# An antibody against an Ltp family lipoprotein

The target was an Ltp family lipoprotein from the Terrabacteria group, possibly a single domain of it.

Target sequence: MRSQLVSFEKYSQEASDYAVDNAGIDYNKQALEKAKQYQDTLAMSPDAIRDQLVNFDKFTQEEADYAVANLK

Starting antibody Fv, numbered sequentially along each chain: VH: QVQLQESGGGLVQPRGSLKLSCAASGFTFSDSFMNWVRQAPGKGLEWVARINTSYNDYATYYADSVRDRFTISRDDSQSMLYLQMNNLKTEDTGIYYCVRDADKGAMDYWGQGTTLTVSS VL: DIQLTQSPSSLAVSAGEKVTMNCKSSQNLIFELIGVYLLAWYRQKPGQSPKLLIYWASNRYSGVPDRFTGSGSGTDFTLTISSVQAEDLAVYYCKQRLNGPTFGGGTKLEIK

Folding the sequences together gives this model.
């Protein structure tokens, strides 16, 4: 997500940084939505989901922790 | 060693009720989705029900053939899985397996099964 | 519901022979989030409960002998036993998990 915005859209780094900052509001939500899919489809435990979100999906530890804490 | 031990099967008349139990050991029961799968005599496997964990408020799911007649439940403090079966029909006859979901989305441990016979 | 069709319904082979059996799904079984196919294979020996052999179409479950190989993609999947042994007398089931789980009808393997 983040790197793709830089490579294609605007010639200005400031415009790219602005787009990432606004999209960053949604990263906790995106992590949570993926966490739900891992849980519902693969029956992953919370610890396995946390590891998957960080190591495969490349979320931050904080985003993965938020996702696991809000699974319902 | 993961173990799943079903009990409570028997002979029941149509429209009767029966509750199956499954005792689990050798793993953290509260972390696993649990299922019931059945097998009619000489037939294939049919998924019956699933119960999720506390992270999903113990959400439950049922095959259409048993919806509104069967209730899956669990007791994490005792590591027990249950299936309450009401308004039983002859087509409910079969072996009922207690089954754990693995974190790969596969059913990795199955109990030995308990037999339900619904017959007049 | 996703339907799974297994073929053949039964077969008989001599010990040591190679066996191939198929499972066809009514829908692509891809789990897009990680790019795996949610198809598993189970062996049920006479009088016993099923045992997991293969998950994600091609991953051998722990402790399963390497004579068991799962393959395939999309809607077409294969279980191969490279050199059949006497204890492989069983019914083999495929199962999908992309949505509410469903099983194929089984392939019965007999040893001559």
């Amino acid at each position: 997500m983040r790197s793709q915005l830089v490579s294609f859209e605007k010639y200005s780094q400031e415009a790219s940084d602005y787009a990432v900052d606004n999209a960053g509001i949604d990263y906790n939500k995106q992590a949570l939505e993926k966490a739900k899919q891992y849980q519902d489809t693969l029956a992953m435990s919370p610890d396995a989901i946390r590891d998957q979100l960080v190591n495969f999906d490349k979320f931050t530890q904080e985003e993965a922790d938020y996702a696991v804490a809000n699974l319902k | 060693q993961v173990q799943l031990q079903e009990s409570g099967g028997g002979l029941v008349q149509p429209r009767g009720s029966l509750k199956l139990s499954c005792a689990a050991s050798g793993f953290t029961f509260s972390d696993s989705f649990m299922n019931w799968v059945r097998q009619a005599p000489g037939k294939g496997l049919e998924w019956v029900a699933r119960i999720n964990t506390s992270y999903n408020d113990y959400a439950t799911y049922y095959a259409d053939s048993v919806r509104d007649r069967f209730t899956i439940s669990r007791d994490d403090s005792q590591s027990m899985l249950y299936l309450q079966m009401n308004n039983l029909k002859t087509e409910d006859t079969g072996i009922y397996y207690c089954v754990r979901d693995a974190d790969k989305g596969a059913m990795d441990y199955w109990g030995q099964g308990t037999t339900l016979t619904v017959s007049s | 519901d996703i339907q799974l069709t297994q073929s053949p319904s039964s077969l008989a082979v001599s010990a040591g022979e190679k066996v191939t059996m198929n499972c066809k799904s009514s829908q692509n079984l891809i789990f897009e989030l990680i790019g795996v196919y949610l198809l598993a294979w189970y062996r049920q020996k006479p009088g016993q409960s099923p045992k997991l052999l293969i998950y994600w179409a091609s991953n051998r479950y722990s402790g399963v002998p390497d004579r068991f190989t799962g393959s395939g993609s999309g809607t077409d999947f294969t279980l191969t036993i490279s050199s059949v042994q006497a204890e492989d007398l069983a019914v083999y089931y495929c199962k999908q998990r992309l949505n509410g789980p469903t099983f194929g009808g089984g392939t019965k393997l007999e040893i001559k």

No experiment stands behind the structures or binding outcomes here; all are computed predictions.

## The heavy-chain loops and their light-chain neighbors

With heavy-chain p.Phe33Leu/p.Asn56Ser/p.Gly105Thr and light-chain p.Leu33Ile, the modelled complex seemed more loosely bound. The light-chain isoleucine still lay against target Lys34, Gln37 and Tyr38. On the heavy chain, however, position 33 lost its packing against target Gln39, and position 56 its hydrogen bond to that residue. The backbone hydrogen bond to target Leu42 shifted from heavy-chain position 105 to Lys104. No single mutation could be blamed, and the starting design remained the incumbent.

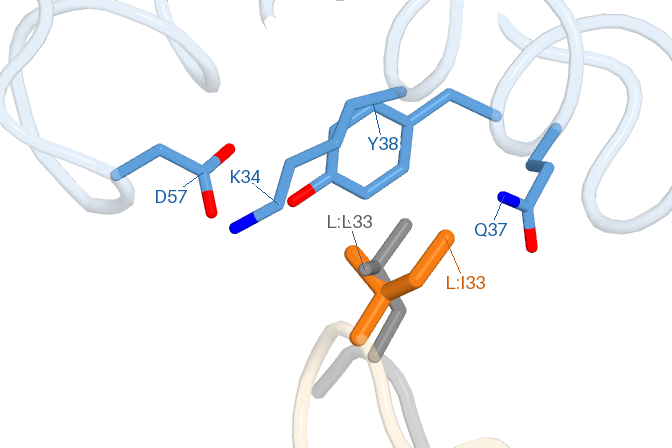
Light-chain p.Leu33Ile near target Lys34, Gln37, Tyr38 and Asp57, with the old side chain gray, the new one orange and target residues blue. Dashes in these pictures mark polar contacts in a single prediction; the text follows the consensus of the predictions, so the two can differ.

On its own, heavy-chain p.Gly105Ser seemed to diminish predicted affinity sharply. The glycine, in CDR-H3, had made a backbone-to-backbone hydrogen bond with target Leu42, and the variant could not be placed reliably on the target. Glycine fits spaces and backbone angles that other residues cannot, which may be what this close approach required.

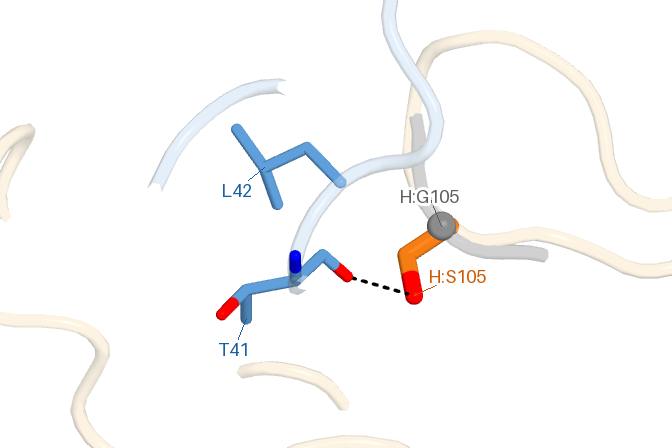
Heavy-chain p.Gly105Ser with target Thr41 and Leu42.

Introducing p.Asp101Gly into the heavy chain greatly decreased its predicted affinity for the target. The aspartate had rested against target Ala43, and without it no trustworthy binding mode emerged. So small a contact hardly explained the loss; perhaps the side chain also held CDR-H3 in shape.

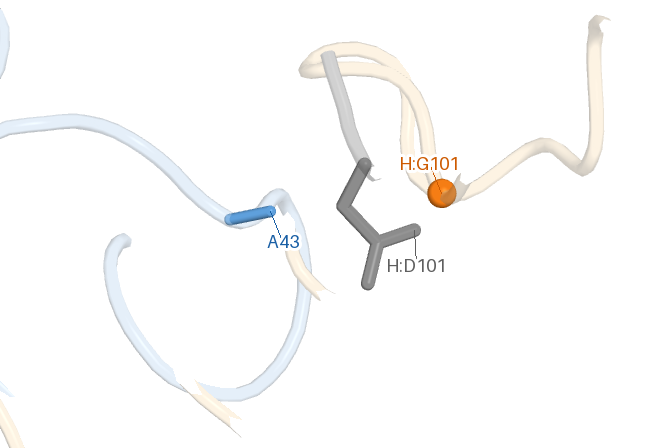
Heavy-chain p.Asp101Gly with target Ala43.

The variant combining heavy-chain p.Phe33Gln/p.Asp103Tyr and light-chain p.Phe31Met/p.Ile34Met was expected to bind far more weakly than the incumbent. It replaced two aromatic rings at once: heavy-chain Phe33, against target Gln39 and Ala43, and light-chain Phe31, against Gln37, Tyr38, Thr41 and Leu42. It also altered the residues touching target Met44 and Phe56. The resulting complex was too uncertain to interpret.

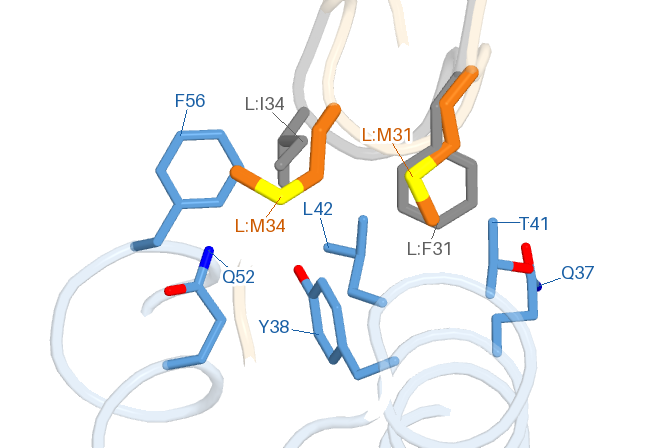
Light-chain p.Phe31Met/p.Ile34Met with target Gln37, Tyr38, Thr41, Leu42, Gln52 and Phe56.

For heavy-chain p.Asp57Asn, the predicted outcome was essentially no change in target engagement. Both side chains only grazed target Lys72, so the negative charge at this edge of CDR-H2 probably contributed little. The incumbent stayed.

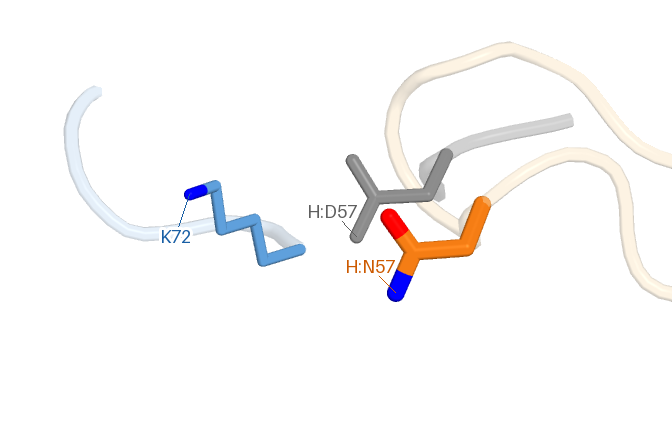
Heavy-chain p.Asp57Asn with target Lys72.

## Around the target helix at Gln37 to Leu42

With light-chain p.Phe31Tyr, the predicted complex seemed more loosely bound. The tyrosine hydrogen-bonded to the backbone of target Gln37 and stayed against Thr41 and Leu42, but gave up the phenylalanine's packing on Gln37 and Tyr38. Heavy-chain Asp103 also gained a hydrogen bond to the backbone of target Ser45. The new bonds apparently did not repay the poorer fit of the ring.

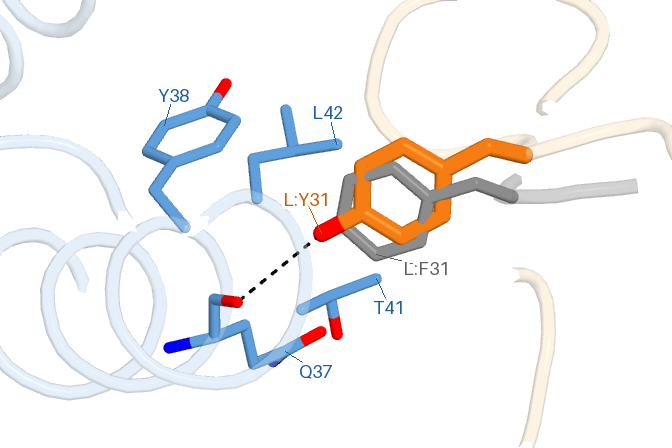
Light-chain p.Phe31Tyr with target Gln37, Tyr38, Thr41 and Leu42.

Heavy-chain p.Phe33Gly seemed to diminish computed affinity. The ring in CDR-H1 had covered target Gln39 and Ala43, whereas glycine scarcely reached Ala43. Heavy-chain Tyr55 now met Gln39, heavy-chain Asn56 switched its hydrogen bond from Gln39 to Asp40, and light-chain Phe31 lost contact with target Tyr38. The ring therefore seemed to position its neighbors as well as bury surface.

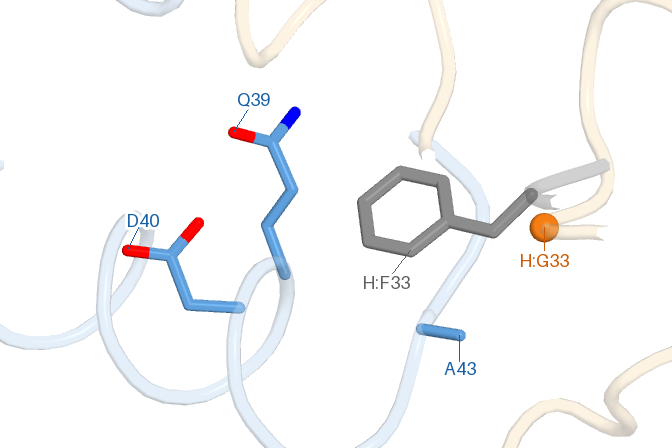
Heavy-chain p.Phe33Gly with target Gln39, Asp40 and Ala43.

Introducing p.Leu38Val into the light chain increased predicted affinity, and this variant became the incumbent. Valine kept the hydrophobic contact with target Leu42, while light-chain Arg97 gained a hydrogen bond to the backbone of target Asp40. The shorter side chain may have let the helix settle more comfortably against the light chain.

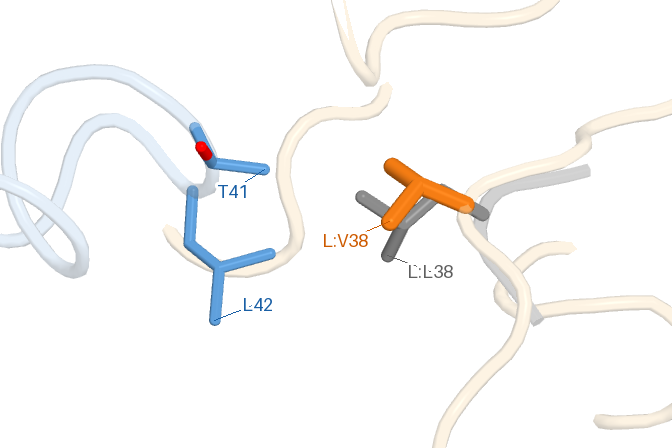
Light-chain p.Leu38Val with target Thr41 and Leu42.

The light-chain p.Leu33Pro variant was expected to bind on par with the new incumbent, and was not adopted. Proline touched the same target residues as leucine, Lys34, Gln37 and Tyr38, suggesting some freedom in the shape of this nonpolar contact. The new bond from light-chain Arg97 to target Asp40 disappeared without evident cost, so it probably was not the whole explanation for the preceding gain.

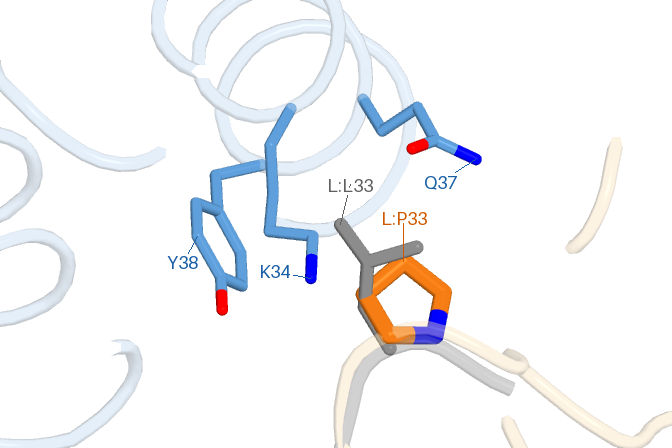
Light-chain p.Leu33Pro with target Lys34, Gln37 and Tyr38.

The predicted outcome of heavy-chain p.Asn52Arg was an improvement in target engagement. The asparagine in CDR-H2 had made no consistent contact, but the longer, positively charged arginine reached target Asp40, packed against it and formed a salt bridge. That pairing apparently outweighed the loss of the hydrogen bonds from light-chain Arg97 to the backbone of target Asp40 and Thr41. Arg52 joined light-chain Val38 in the incumbent.

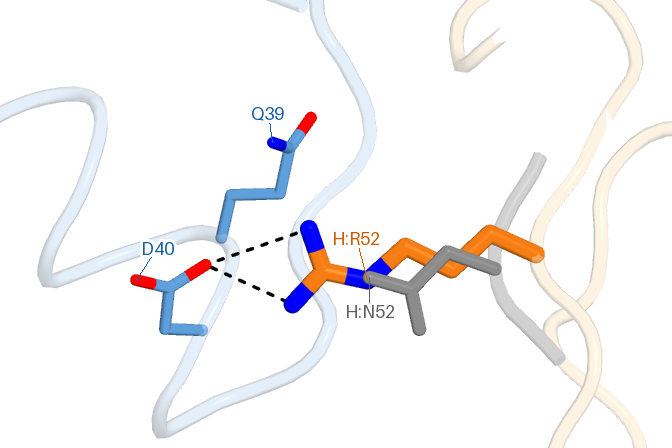
Heavy-chain p.Asn52Arg with target Gln39 and Asp40.

## CDR-H3, CDR-H2 and the tip of CDR-L1

With heavy-chain p.Ala102Asp/p.Asp103Gly and light-chain p.Ile34Met/p.Gly35Asn, the modelled complex seemed more tightly bound, and all four mutations were carried forward. The long, flexible methionine kept isoleucine's contacts with target Tyr38 and Phe56 and added Gln52. The other three new residues touched the target lightly at most.

Elsewhere, heavy-chain Lys104 gained a backbone hydrogen bond with target Leu42, light-chain Val38 shifted from Thr41 to Leu42, and light-chain Arg97 regained the backbone of Asp40. Heavy-chain Tyr55 let go of target Val68 and Leu71. Broader packing and a reseated CDR-H3 were both plausible contributors, but the credit belonged to the group.

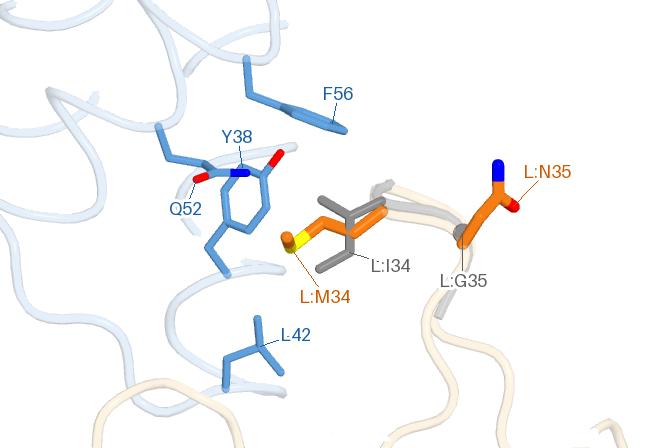
Light-chain p.Ile34Met/p.Gly35Asn with target Tyr38, Leu42, Gln52 and Phe56.

Heavy-chain p.Phe33Val/p.Gly103Leu together with light-chain p.Val38Tyr/p.Trp56Val seemed to diminish predicted affinity severely. The set removed the ring against target Gln39 and Ala43, added bulk at two positions near Leu42, and shrank a tryptophan that had brushed that same leucine. Crowding and lost packing were both possible, but no dependable structure was available to distinguish them.

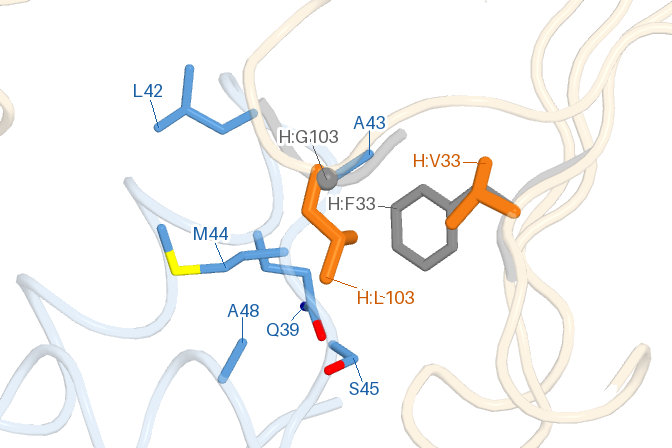
Heavy-chain p.Gly103Leu/p.Phe33Val, laid onto the earlier design's pose, with target Gln39, Leu42, Ala43, Met44, Ser45 and Ala48.

Introducing p.Asp31Glu/p.Tyr55Arg/p.Asn56Ile/p.Gly103Phe into the heavy chain greatly decreased predicted affinity. Tyr55 had lain against target Pro46, and Asn56 had hydrogen-bonded to target Gln39 and the backbone of Lys72, bonds that an isoleucine side chain cannot make. Position 103 again received a bulky residue, while Asp31 had only skimmed target Ser45. The binding mode became uncertain, leaving the cause unresolved.

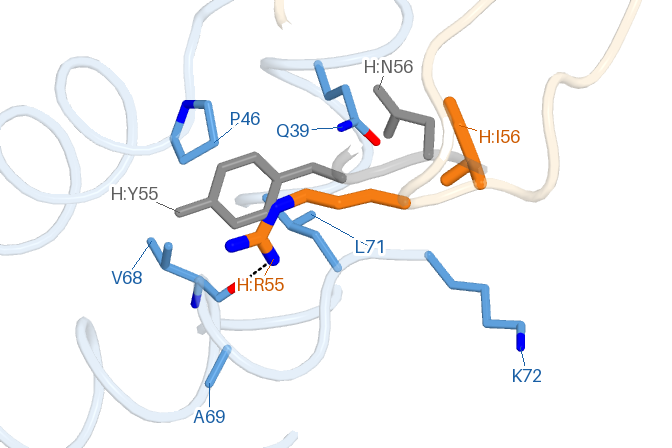
Heavy-chain p.Tyr55Arg/p.Asn56Ile with target Gln39, Pro46, Val68, Ala69, Leu71 and Lys72.

The light-chain p.Met34Asn variant was expected to bind more weakly than the incumbent. Short, polar asparagine made only glancing contact with target Tyr38, Leu42 and Gln52, and no longer reached Phe56. Heavy-chain Tyr55 picked up target Val68 and Leu71 without making up the difference. The aromatic patch appeared to prefer a hydrophobic partner, though this step did not establish that methionine beat the original isoleucine.

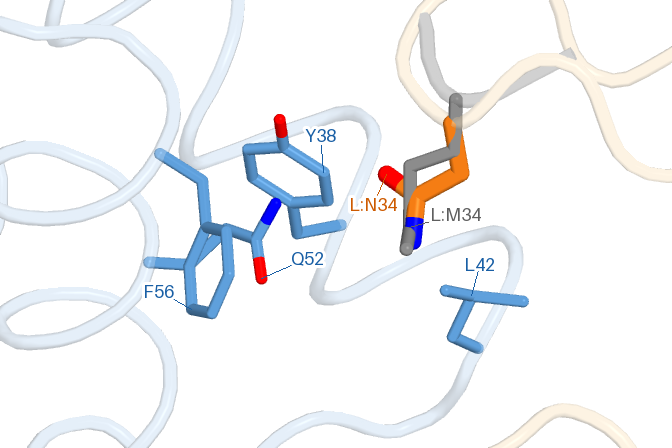
Light-chain p.Met34Asn with target Tyr38, Leu42, Gln52 and Phe56.

For heavy-chain p.Arg52Gln/p.Tyr55Phe combined with light-chain p.Leu33Met/p.Leu98Tyr, the predicted outcome was a large loss of engagement. Neutral glutamine gave up the salt bridge to target Asp40, and heavy-chain Phe33 and Asn56 both lost hold of target Gln39. Light-chain Met33 preserved the leucine's contacts, and there was new packing too: heavy-chain Phe55 on target Val68 and Leu71, and light-chain Tyr98 on Thr41. The losses around Gln39 and Asp40 were a likely cause, although no mutation was isolated.

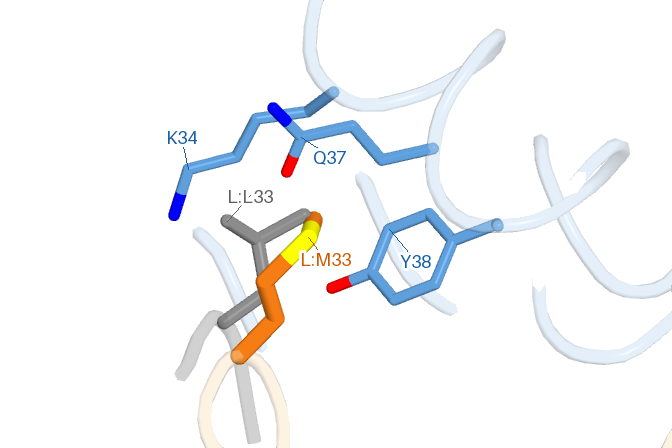
Light-chain p.Leu33Met with target Lys34, Gln37 and Tyr38.

## Beside target Thr41 and Leu42

With heavy-chain p.Gly105Glu, the modelled complex seemed far more loosely bound. The glycine's backbone hydrogen bond to target Leu42 vanished, glutamate found no lasting partner, and light-chain Val38 also came off Leu42. Together with the serine result, this suggested that the site tolerated side chains poorly, whether small or large.

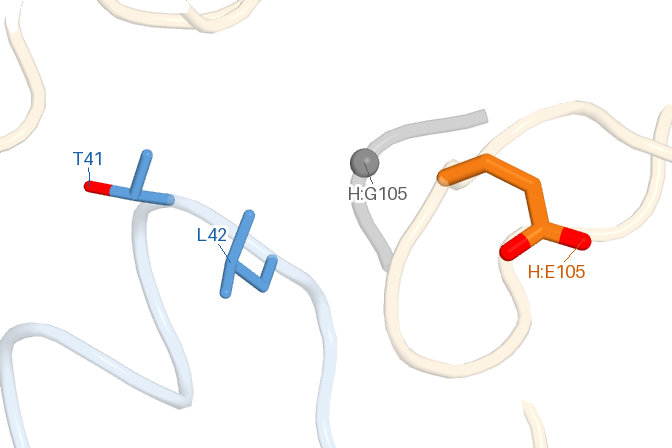
Heavy-chain p.Gly105Glu with target Thr41 and Leu42.

Light-chain p.Phe31Tyr, now made on the current incumbent, seemed to diminish predicted affinity steeply. Tyrosine again exchanged packing on target Gln37 for a hydrogen bond to its backbone, this time keeping Tyr38, Thr41 and Leu42. Burying a hydroxyl may have been costly, but the contacts did not explain why the penalty was larger than before.

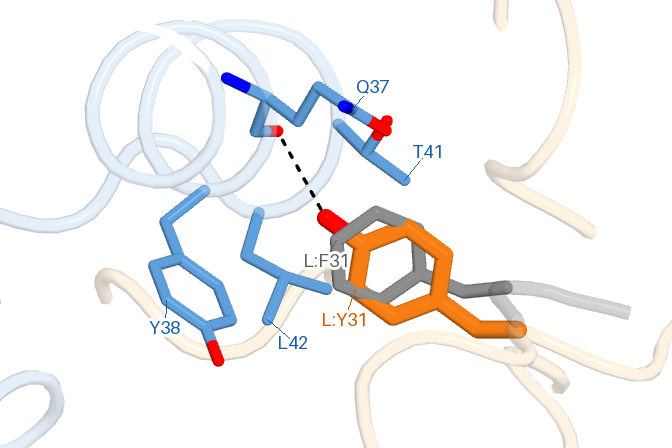
Light-chain p.Phe31Tyr with target Gln37, Tyr38, Thr41 and Leu42.

Introducing p.Phe31Leu into the light chain decreased predicted affinity. Leucine retained target Thr41 and Leu42 but lost Gln37 and Tyr38, so hydrophobicity without the ring's reach seemed insufficient. As in the preceding step, heavy-chain Tyr55 gained contacts with target Val68 and Leu71 that did not compensate.

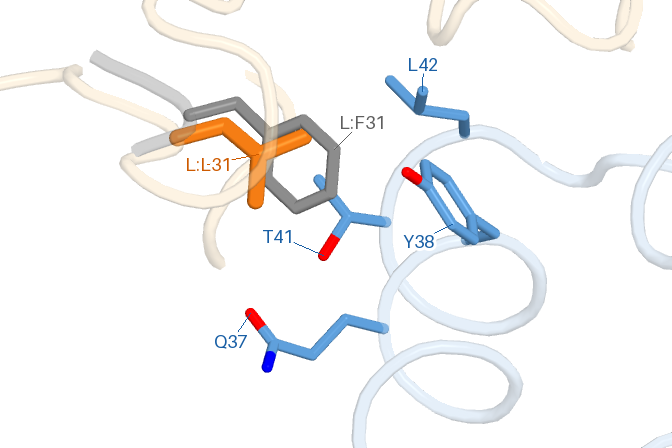
Light-chain p.Phe31Leu with target Gln37, Tyr38, Thr41 and Leu42.

## The complex as a whole

The best design carried heavy-chain p.Asn52Arg/p.Ala102Asp/p.Asp103Gly and light-chain p.Ile34Met/p.Gly35Asn/p.Leu38Val. It was predicted to bind far better than the starting antibody, and its interface was modelled with confidence.

Final sequence: VH: QVQLQESGGGLVQPRGSLKLSCAASGFTFSDSFMNWVRQAPGKGLEWVARIRTSYNDYATYYADSVRDRFTISRDDSQSMLYLQMNNLKTEDTGIYYCVRDDGKGAMDYWGQGTTLTVSS VL: DIQLTQSPSSLAVSAGEKVTMNCKSSQNLIFELMNVYVLAWYRQKPGQSPKLLIYWASNRYSGVPDRFTGSGSGTDFTLTISSVQAEDLAVYYCKQRLNGPTFGGGTKLEIK

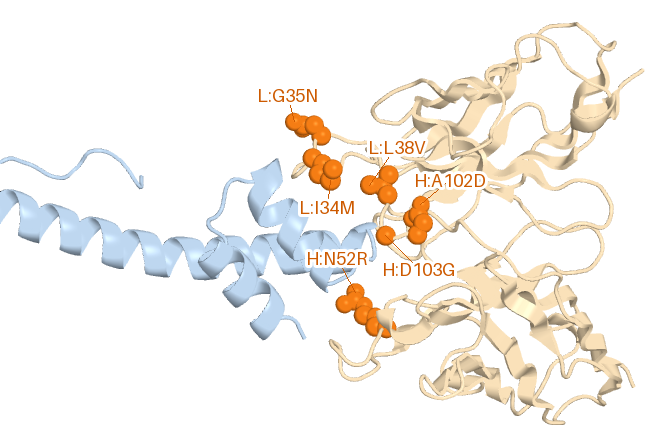
The whole final complex, with the target pale blue, the binder pale orange and side chains that differ from the start as orange spheres.

## What this target wants

The predictions favored a binder centered on target residues Gln37 to Ala43. On the light chain, that meant phenylalanine at 31 across the helix face, a hydrophobic residue such as methionine at 34 against target Tyr38 and Phe56, and a compact valine at 38 against Leu42. Light-chain position 33 accepted either leucine or proline.

On the heavy chain, they favored Phe33 over target Gln39 and Ala43, Arg52 paired with Asp40, Asp101 beside Ala43, and Gly105 with its backbone bonded to Leu42. Asn56, hydrogen-bonded to target Gln39 and Lys72, also looked worth keeping, though it was never changed alone.

The changes to avoid were adding a side chain at heavy-chain 105, stripping one from heavy-chain 33 or 101, altering the ring at light-chain 31, and placing a short polar residue at light-chain 34. Bulk at heavy-chain 103 was suspect, but was only tried alongside other mutations. Extra contacts around target Val68 and Leu71 never made up, in these predictions, for a poorer fit along the central helix.